# Reading a minibinder's interface with carboxymuconolactone decarboxylase

An 83-residue minibinder starts out against a helical surface of its target, carboxymuconolactone decarboxylase from Sphingomonadales. The structures and binding effects described here may be plausible, but all are computed and none is measured.

Target sequence: MPRVHVPDEHQHDPSAYVWTAYAPEIGAAAANYSRTVYERSTLSLREMEAARIRTADINGCKLCLGMRAARDLPGHLERSGGDPSIAVTARSGDTPPPDEAFYEAVRNGDPEGLLSERERLLVEYADRFGSAPKSMDEDEPFWAQMHAAFSDAEIVDATFSIGSWVALGRLTHILDLDGVCMPTFADAAE

Starting binder: NKKGSGKISPFGLFTRLAPYFAVVRDAKQAGRKVTEEEAQALLDRVAADFSNPKQREKALGVAREKLENPDADPYELSEKYAQ

Structure prediction before any mutation:
Amino acid sequence: MPRVHVPDEHQHDPSAYVWTAYAPEIGAAAANYSRTVYERSTLSLREMEAARIRTADINGCKLCLGMRAARDLPGHLERSGGDPSIAVTARSGDTPPPDEAFYEAVRNGDPEGLLSERERLLVEYADRFGSAPKSMDEDEPFWAQMHAAFSDAEIVDATFSIGSWVALGRLTHILDLDGVCMPTFADAAE
Amino acid sequence: NKKGSGKISPFGLFTRLAPYFAVVRDAKQAGRKVTEEEAQALLDRVAADFSNPKQREKALGVAREKLENPDADPYELSEKYAQ
């Protein structure tokens, strides 16, 4: 049950109601942040999904864990008022989309070595961002690896992207908006 | 150059147009009306923000009606035009 009131006619999509009915300017800014990440991030599709899924696992967001950007993002983005033609899914047309083995590897520590170095570093970054940010305060070896693999612009992009999933996925979990309404993303993906 | 279907939810219209709703609300709270010049500039910005022609027409419909009726509920307008 959502932790705030959601009328019966909105129980099929409690997030859409909660984001617009109580603090609509804040909710709109949050929606714009999320759309902009998906439209403008320069991470590859695999890189984005590695960081996003690791963050979703930490947040406990079942809806987020079930999402597959290649399948779901174009429809979701369009219905939410974004532009799928400029998003990572459109820009990644020549790159194979992540498969289920990839998604399992992100969550289980990648024992078979399926992740690239950039993907592995993004999983670690998302994990520490979401669960132990102070662990990075003096970790010069980690930052050396990050700067060897990513530009400053890419690091800032990844940091904003992970920040959006921490903030908005955790909000969804804490207010109990994803427990009953898991089909919301599937409906939007149509 | 393909665009999507033009489908957009009331949530999508509302949240994309929220900065423009704020312009109308802020003018009202300041005790003034949006001028015709300000209204046209707002509509030009709305048109520039939506690359999909069907979404653009829906968004312009919402924005025009909100400008004509500053007291209209923006989410109800978004529901009306999302169809």

The binder's first helix lays Phe11 against target Ala16, Trp19, Thr20 and Ala31, and Phe14 against target Thr20 and Pro24. Along this helix, Thr15 and Arg16 meet target Arg35, and Arg25 forms a salt bridge with target Glu25. The binder's N-terminal loop follows target Glu78 to Gly81, hydrogen-bonding through Ser5, Gly6 and Ser9. From the fourth helix, binder Tyr75 reaches target Thr20.

Each variant is compared with its parent, the best design so far. Changes always refer to binder residues.

## 1. Leu17→Asn + Ser51→Arg + Tyr75→Ile

For the binder carrying these changes, predicted association is disfavored relative to the parent. Originally, Leu17 has no lasting target contact, Ser51 grazes target Asp83, and Tyr75 rests on target Thr20. The variant cannot be placed reliably, so no single change can be blamed.

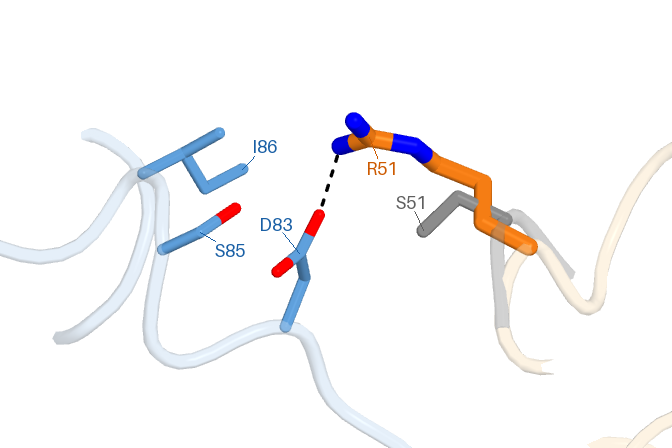
Ser51→Arg near target Asp83, Ser85 and Ile86, with the old side chain gray, the new one orange and target residues blue. The close-ups each come from a single predicted structure, whose polar contacts are dashed; the text counts only contacts that most of the models share.

## 2. Ile8→Asn + Phe14→Leu + Ala18→Met

These changes are predicted to hurt binding. In the parent, Ile8 covers target Gly81, Phe14 lies on target Thr20 and Pro24, and Ala18 skims target Ala28. The new pose is uncertain, though polar asparagine may be a poor substitute for isoleucine's nonpolar surface.

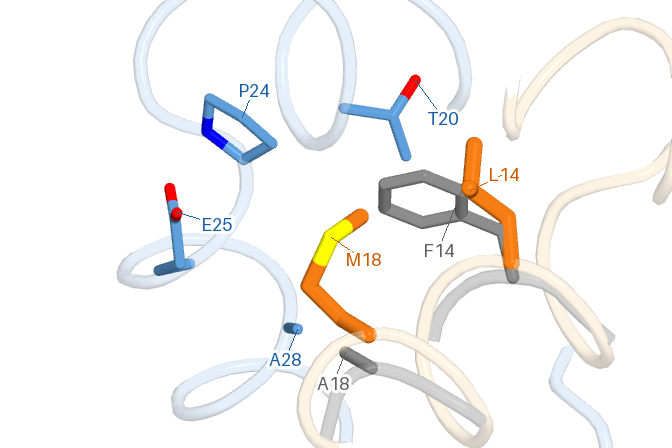
Phe14→Leu + Ala18→Met beside target Thr20, Pro24, Glu25 and Ala28.

## 3. Gly4→Asn + Gly12→Asn + Arg16→Glu

In the modelled complex, this combination sharply reduces affinity. Parent Gly4 brushes target Glu78, Gly12 brushes target Arg79 to Gly81, and Arg16 hydrogen-bonds to the backbone of that Gly81. No dependable pose emerges. Glutamate cannot donate this bond, and Asn12 may crowd the target.

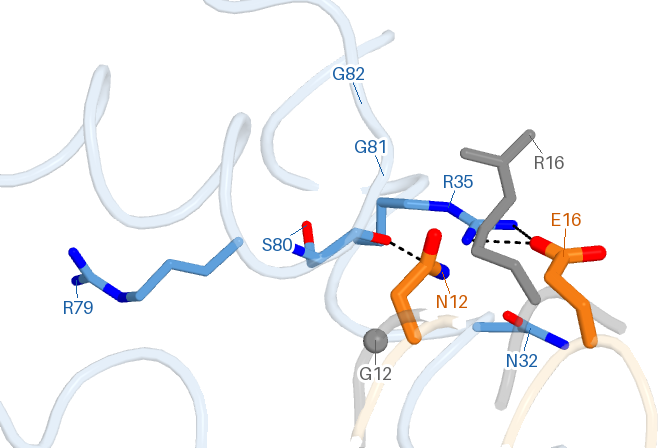
Gly12→Asn + Arg16→Glu near target Arg35, Arg79, Ser80 and Gly81.

## 4. Thr15→Ser

Thr15→Ser is expected to leave the binder less able to bind. Threonine hydrogen-bonds to target Arg35 while nestling against target Ala28 and Ala31. Serine keeps the hydroxyl but lacks the methyl group. Its placement is unresolved, but the result suggests that the methyl's fit against these alanines matters.

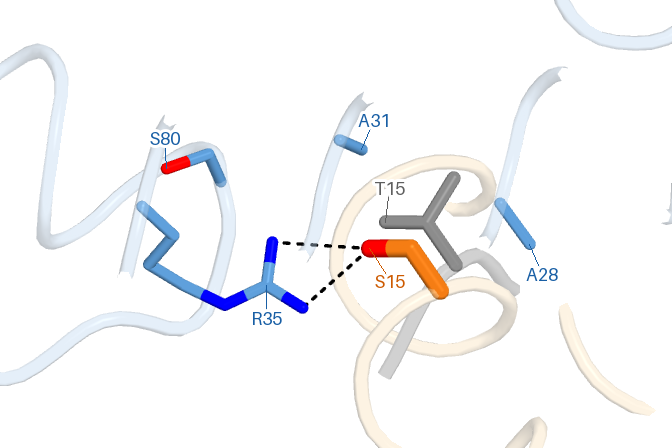
Thr15→Ser among target Ala28, Ala31, Arg35 and Ser80.

## 5. Phe14→Thr + Tyr75→Ile

The predicted interaction benefits from this pair, which becomes the parent. Thr14 keeps target Thr20 but gives up Pro24. Ile75 spreads across target Tyr17, Thr20 and Ala21, where tyrosine reached only Thr20, and binder Ser9 now also leans on target Arg79. The branched isoleucine may fit this patch better, although the credit belongs to the pair.

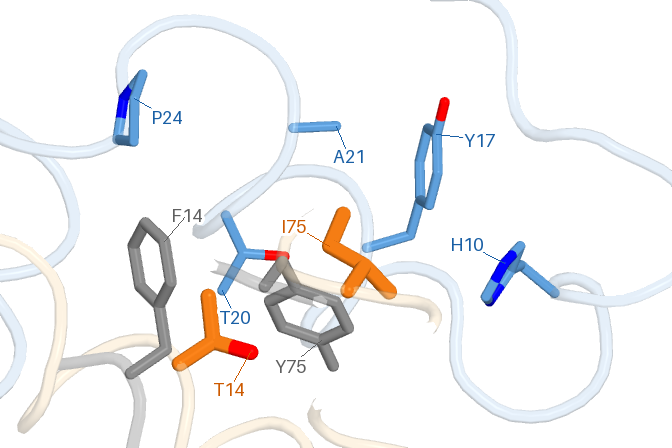
Phe14→Thr + Tyr75→Ile facing target Tyr17, Thr20, Ala21 and Pro24.

## 6. Gly6→Arg + Ile8→Thr + Gly12→Lys

With these changes, computed association is strongly disfavored. The parent's Gly6 backbone hydrogen-bonds to target Glu78, while Ile8 and Gly12 lie by target Gly81. The variant finds no convincing arrangement, perhaps because long side chains replace two glycines where the chains run close.

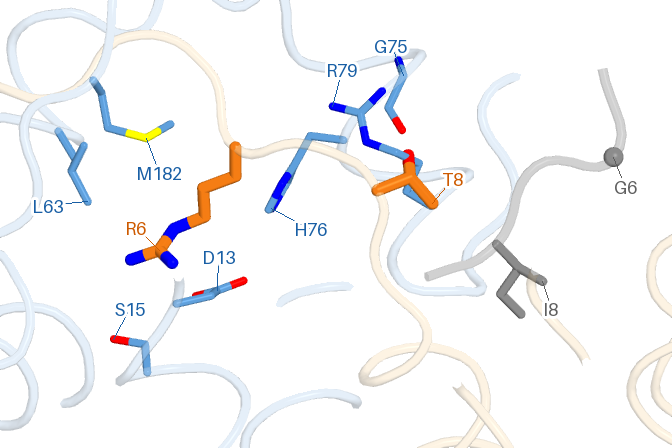
Gly6→Arg + Ile8→Thr laid onto the earlier design's pose, with target Asp13, Gly75, His76 and Arg79 among the residues drawn.

## 7. Gly4→Lys + Ile8→Tyr

This pair is predicted to hurt binding badly. It replaces a glycine that skims target Glu78 and the isoleucine covering target Gly81. The aromatic ring may fit poorly there, but the pose is too uncertain to separate its effect from the lysine's.

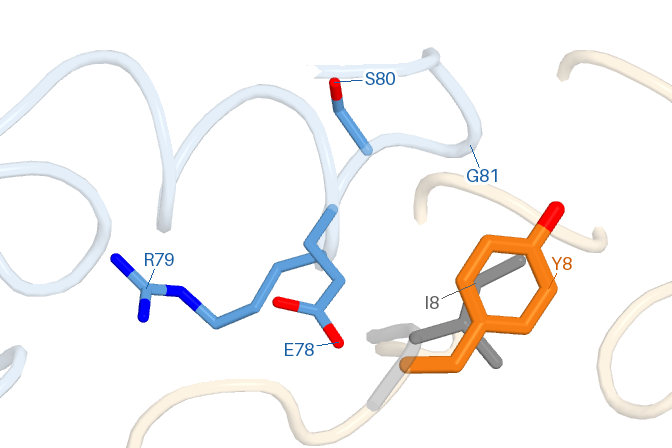
Ile8→Tyr beside target Glu78, Arg79, Ser80 and Gly81.

## 8. Lys7→Asn + Thr14→His + Arg16→Glu

This variant lowers modelled affinity greatly. Asn7 still grazes target Glu78 and Arg79, and His14 still rests on target Thr20. Glu16 turns a like-charge pairing with target Arg35 into a salt bridge, but loses both the packing and the hydrogen bond at target Gly81. The bridge seemingly cannot repay that loss, though the other changes may contribute.

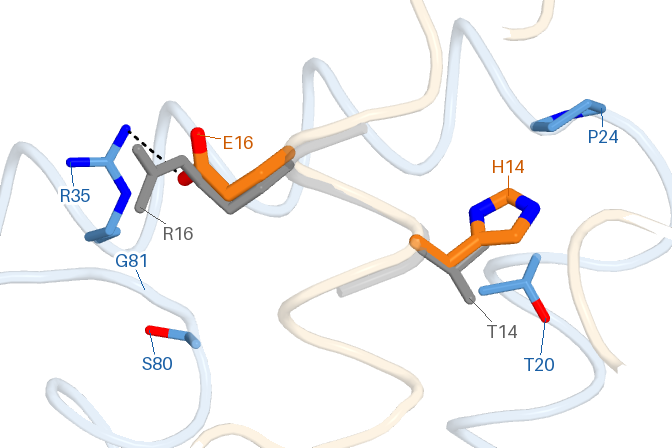
Thr14→His + Arg16→Glu near target Thr20, Pro24, Arg35 and Gly81.

## 9. Arg16→Tyr

Arg16→Tyr is expected to leave the binder less able to bind. Tyrosine stays against target Arg35 and Gly81 and removes the like charge, but the hydrogen bond to the Gly81 backbone disappears. This lone change suggests that the bond is worth more than relief from repulsion.

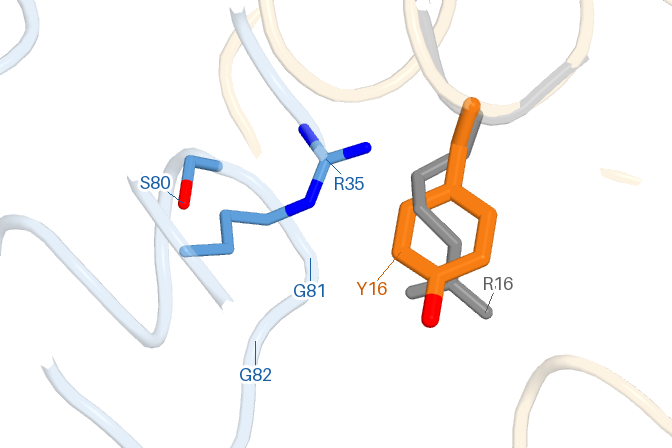
Arg16→Tyr beside target Arg35, Ser80, Gly81 and Gly82.

## 10. Ser9→Phe

The computed interaction suffers heavily with Ser9→Phe. Serine sits against target Arg79 and bonds to its backbone through both main chain and hydroxyl. Phenylalanine yields no trustworthy pose, plausibly because it lacks the hydroxyl and needs far more room.

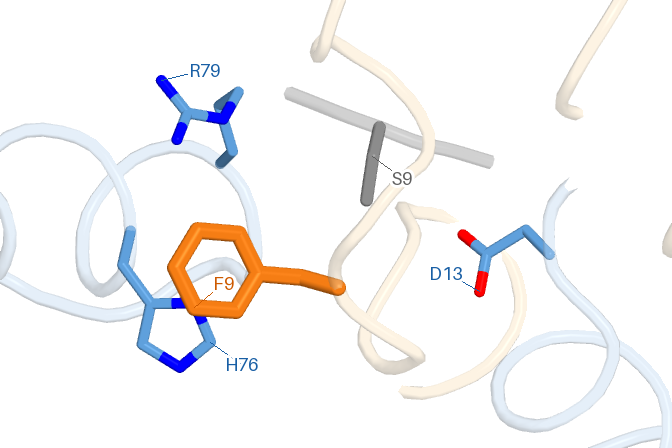
Ser9→Phe laid onto the earlier design's pose, near target Asp13, His76 and Arg79.

## 11. Gly4→Tyr + Arg16→Lys + Pro19→Asp

For the binder carrying these changes, predicted association is favored, making it the new parent. Where glycine only brushed target Glu78, Tyr4 lies against target Pro84 and Ser85. Lys16 preserves arginine's contacts, including the bond to target Gly81, and position 19 still makes no steady contact. Aromatic rings pair well with proline, so Tyr4 is a plausible contributor, but its effect is not isolated.

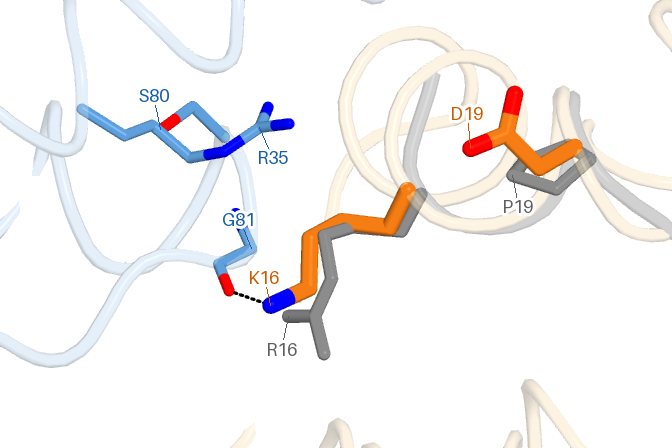
Arg16→Lys + Pro19→Asp, with target Arg35, Ser80 and Gly81.

## 12. Lys16→Val + Glu79→Tyr

These changes are predicted to hurt binding severely, and the pose becomes unclear. Binder Glu79 only skims target His10, whereas Lys16 engages target Arg35 and Gly81. Valine's short side chain has no donor for the Gly81 backbone, which makes it the likelier cause.

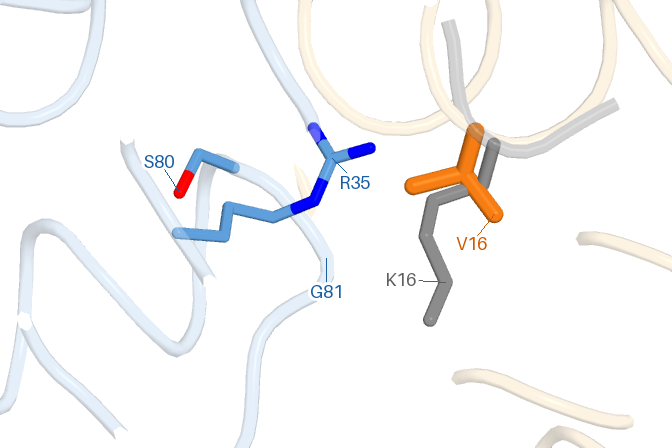
Lys16→Val near target Arg35, Ser80 and Gly81.

## 13. Ile75→Val

In the modelled complex, Ile75→Val reduces affinity steeply. Valine is just one carbon smaller, yet it loses target Tyr17 and Ala21 and hardly reaches Thr20. Since the larger tyrosine also missed Tyr17 and Ala21, this patch appears to need isoleucine's shape as well as its reach.

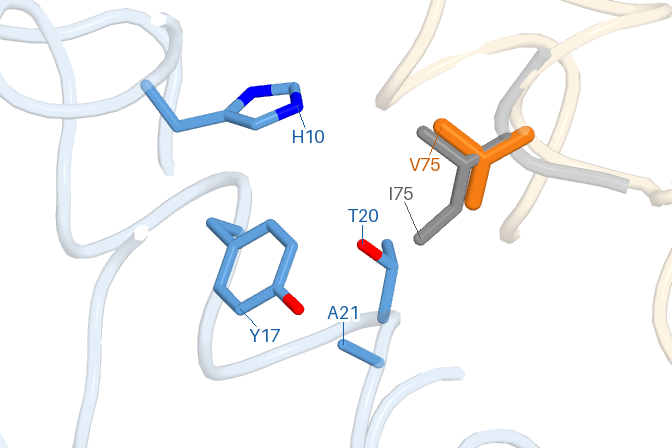
Ile75→Val facing target His10, Tyr17, Thr20 and Ala21.

## 14. Ser5→Arg + Gly12→Asn

This variant is expected to be much less able to bind, and it has no reliable placement. Arginine might seem suited to target Glu78, but Ser5 already hydrogen-bonds there. Asn12 adds bulk beside target Arg79 to Gly81. Every replacement of Gly12 so far accompanies a large predicted loss, hinting at tight space, though always alongside other changes.

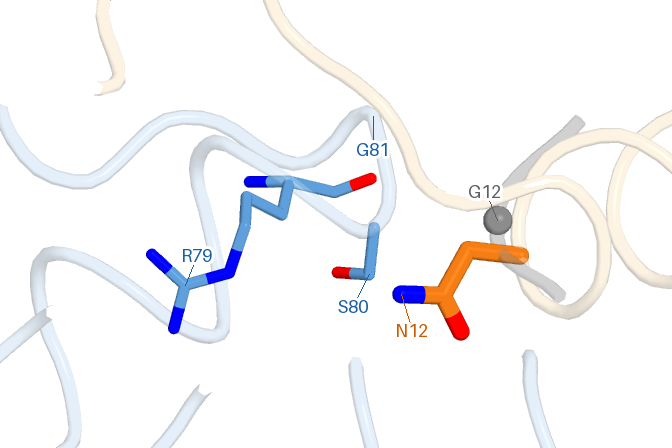
Gly12→Asn beside target Arg79, Ser80 and Gly81.

## 15. Val62→Ala

The predicted interaction benefits from Val62→Ala, and this variant becomes the parent. Neither side chain, in the binder's third helix, holds a target contact, so the contacts do not explain the gain. Alanine's preference for helices is one possibility.

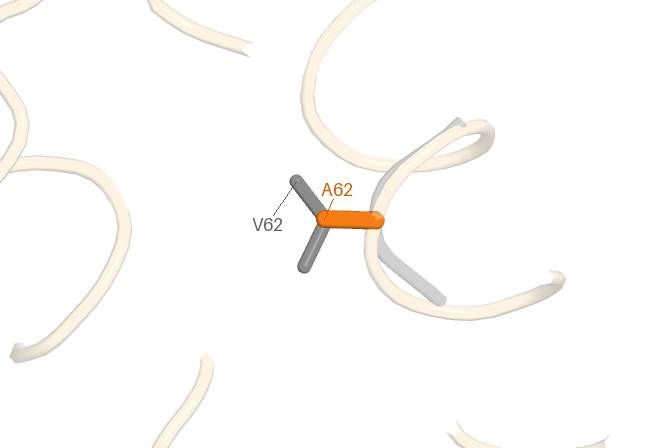
Val62→Ala, with no target residue close enough to be drawn.

## 16. Lys7→Glu

With Lys7→Glu, computed association is disfavored. Lysine lightly touches target Glu78 and Arg79, while glutamate settles against Arg79 without forming a salt bridge. The added contact does not explain the loss, although a negative charge near Glu78 might.

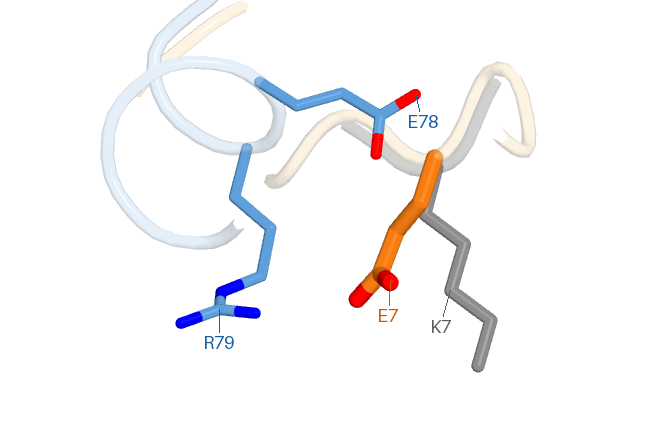
Lys7→Glu next to target Glu78 and Arg79.

## 17. Lys3→Val

Lys3→Val is predicted to be about neutral for binding, and the parent stays. Neither residue makes lasting contact with the target from this spot near the N-terminus, which fits the indifference.

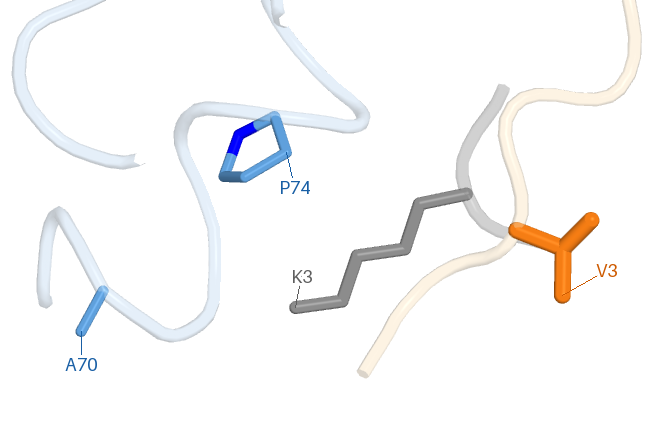
Lys3→Val, with target Ala70 and Pro74.

## What this target wants from a binder

The best design is variant 15, carrying Gly4→Tyr + Phe14→Thr + Arg16→Lys + Pro19→Asp + Val62→Ala + Tyr75→Ile. It is predicted to bind far better than the start, with a confidently modelled interface.

Final binder: NKKYSGKISPFGLTTKLADYFAVVRDAKQAGRKVTEEEAQALLDRVAADFSNPKQREKALGAAREKLENPDADPIELSEKYAQ

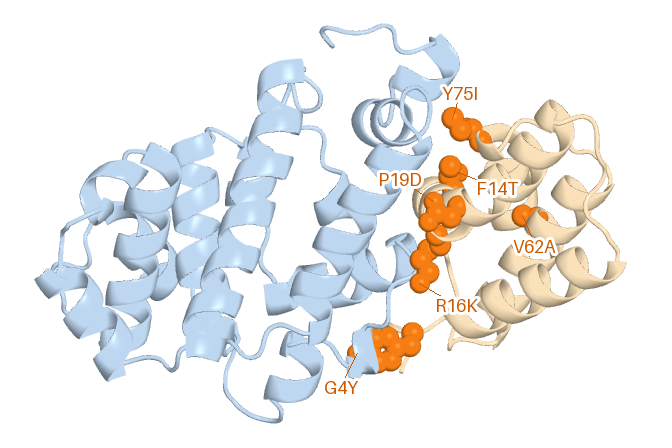
The whole final complex, with the target pale blue, the binder pale orange and side chains that differ from the start as orange spheres.

The predictions favor close nonpolar packing around target Thr20, supplied by binder Phe11, Thr14 and Ile75. Phe11 is never varied, so its role rests on its contacts alone. Position 75 does best with isoleucine, and position 15 with threonine, which offers a methyl to target Ala28 and Ala31 and a hydroxyl to target Arg35.

Along target Glu78 to Gly81, they favor a close-running binder with small residues at 5, 6, 9 and 12 and isoleucine at 8, although only Ser9 is tested alone. Position 16 calls for a long hydrogen-bond donor, lysine or arginine, that reaches the target's Gly81 backbone despite the nearby Arg35. At the edges, binder Tyr4 meets target Pro84, Arg25 pairs with target Glu25, Ser51 bonds to target Asp83, and Gln55 bonds to the backbone of target Glu78.

The predictions argue against trimming Thr15 or Ile75, adding bulk at Ser9, placing glutamate at 7, and giving up the Gly81 hydrogen bond for a seemingly better charge match.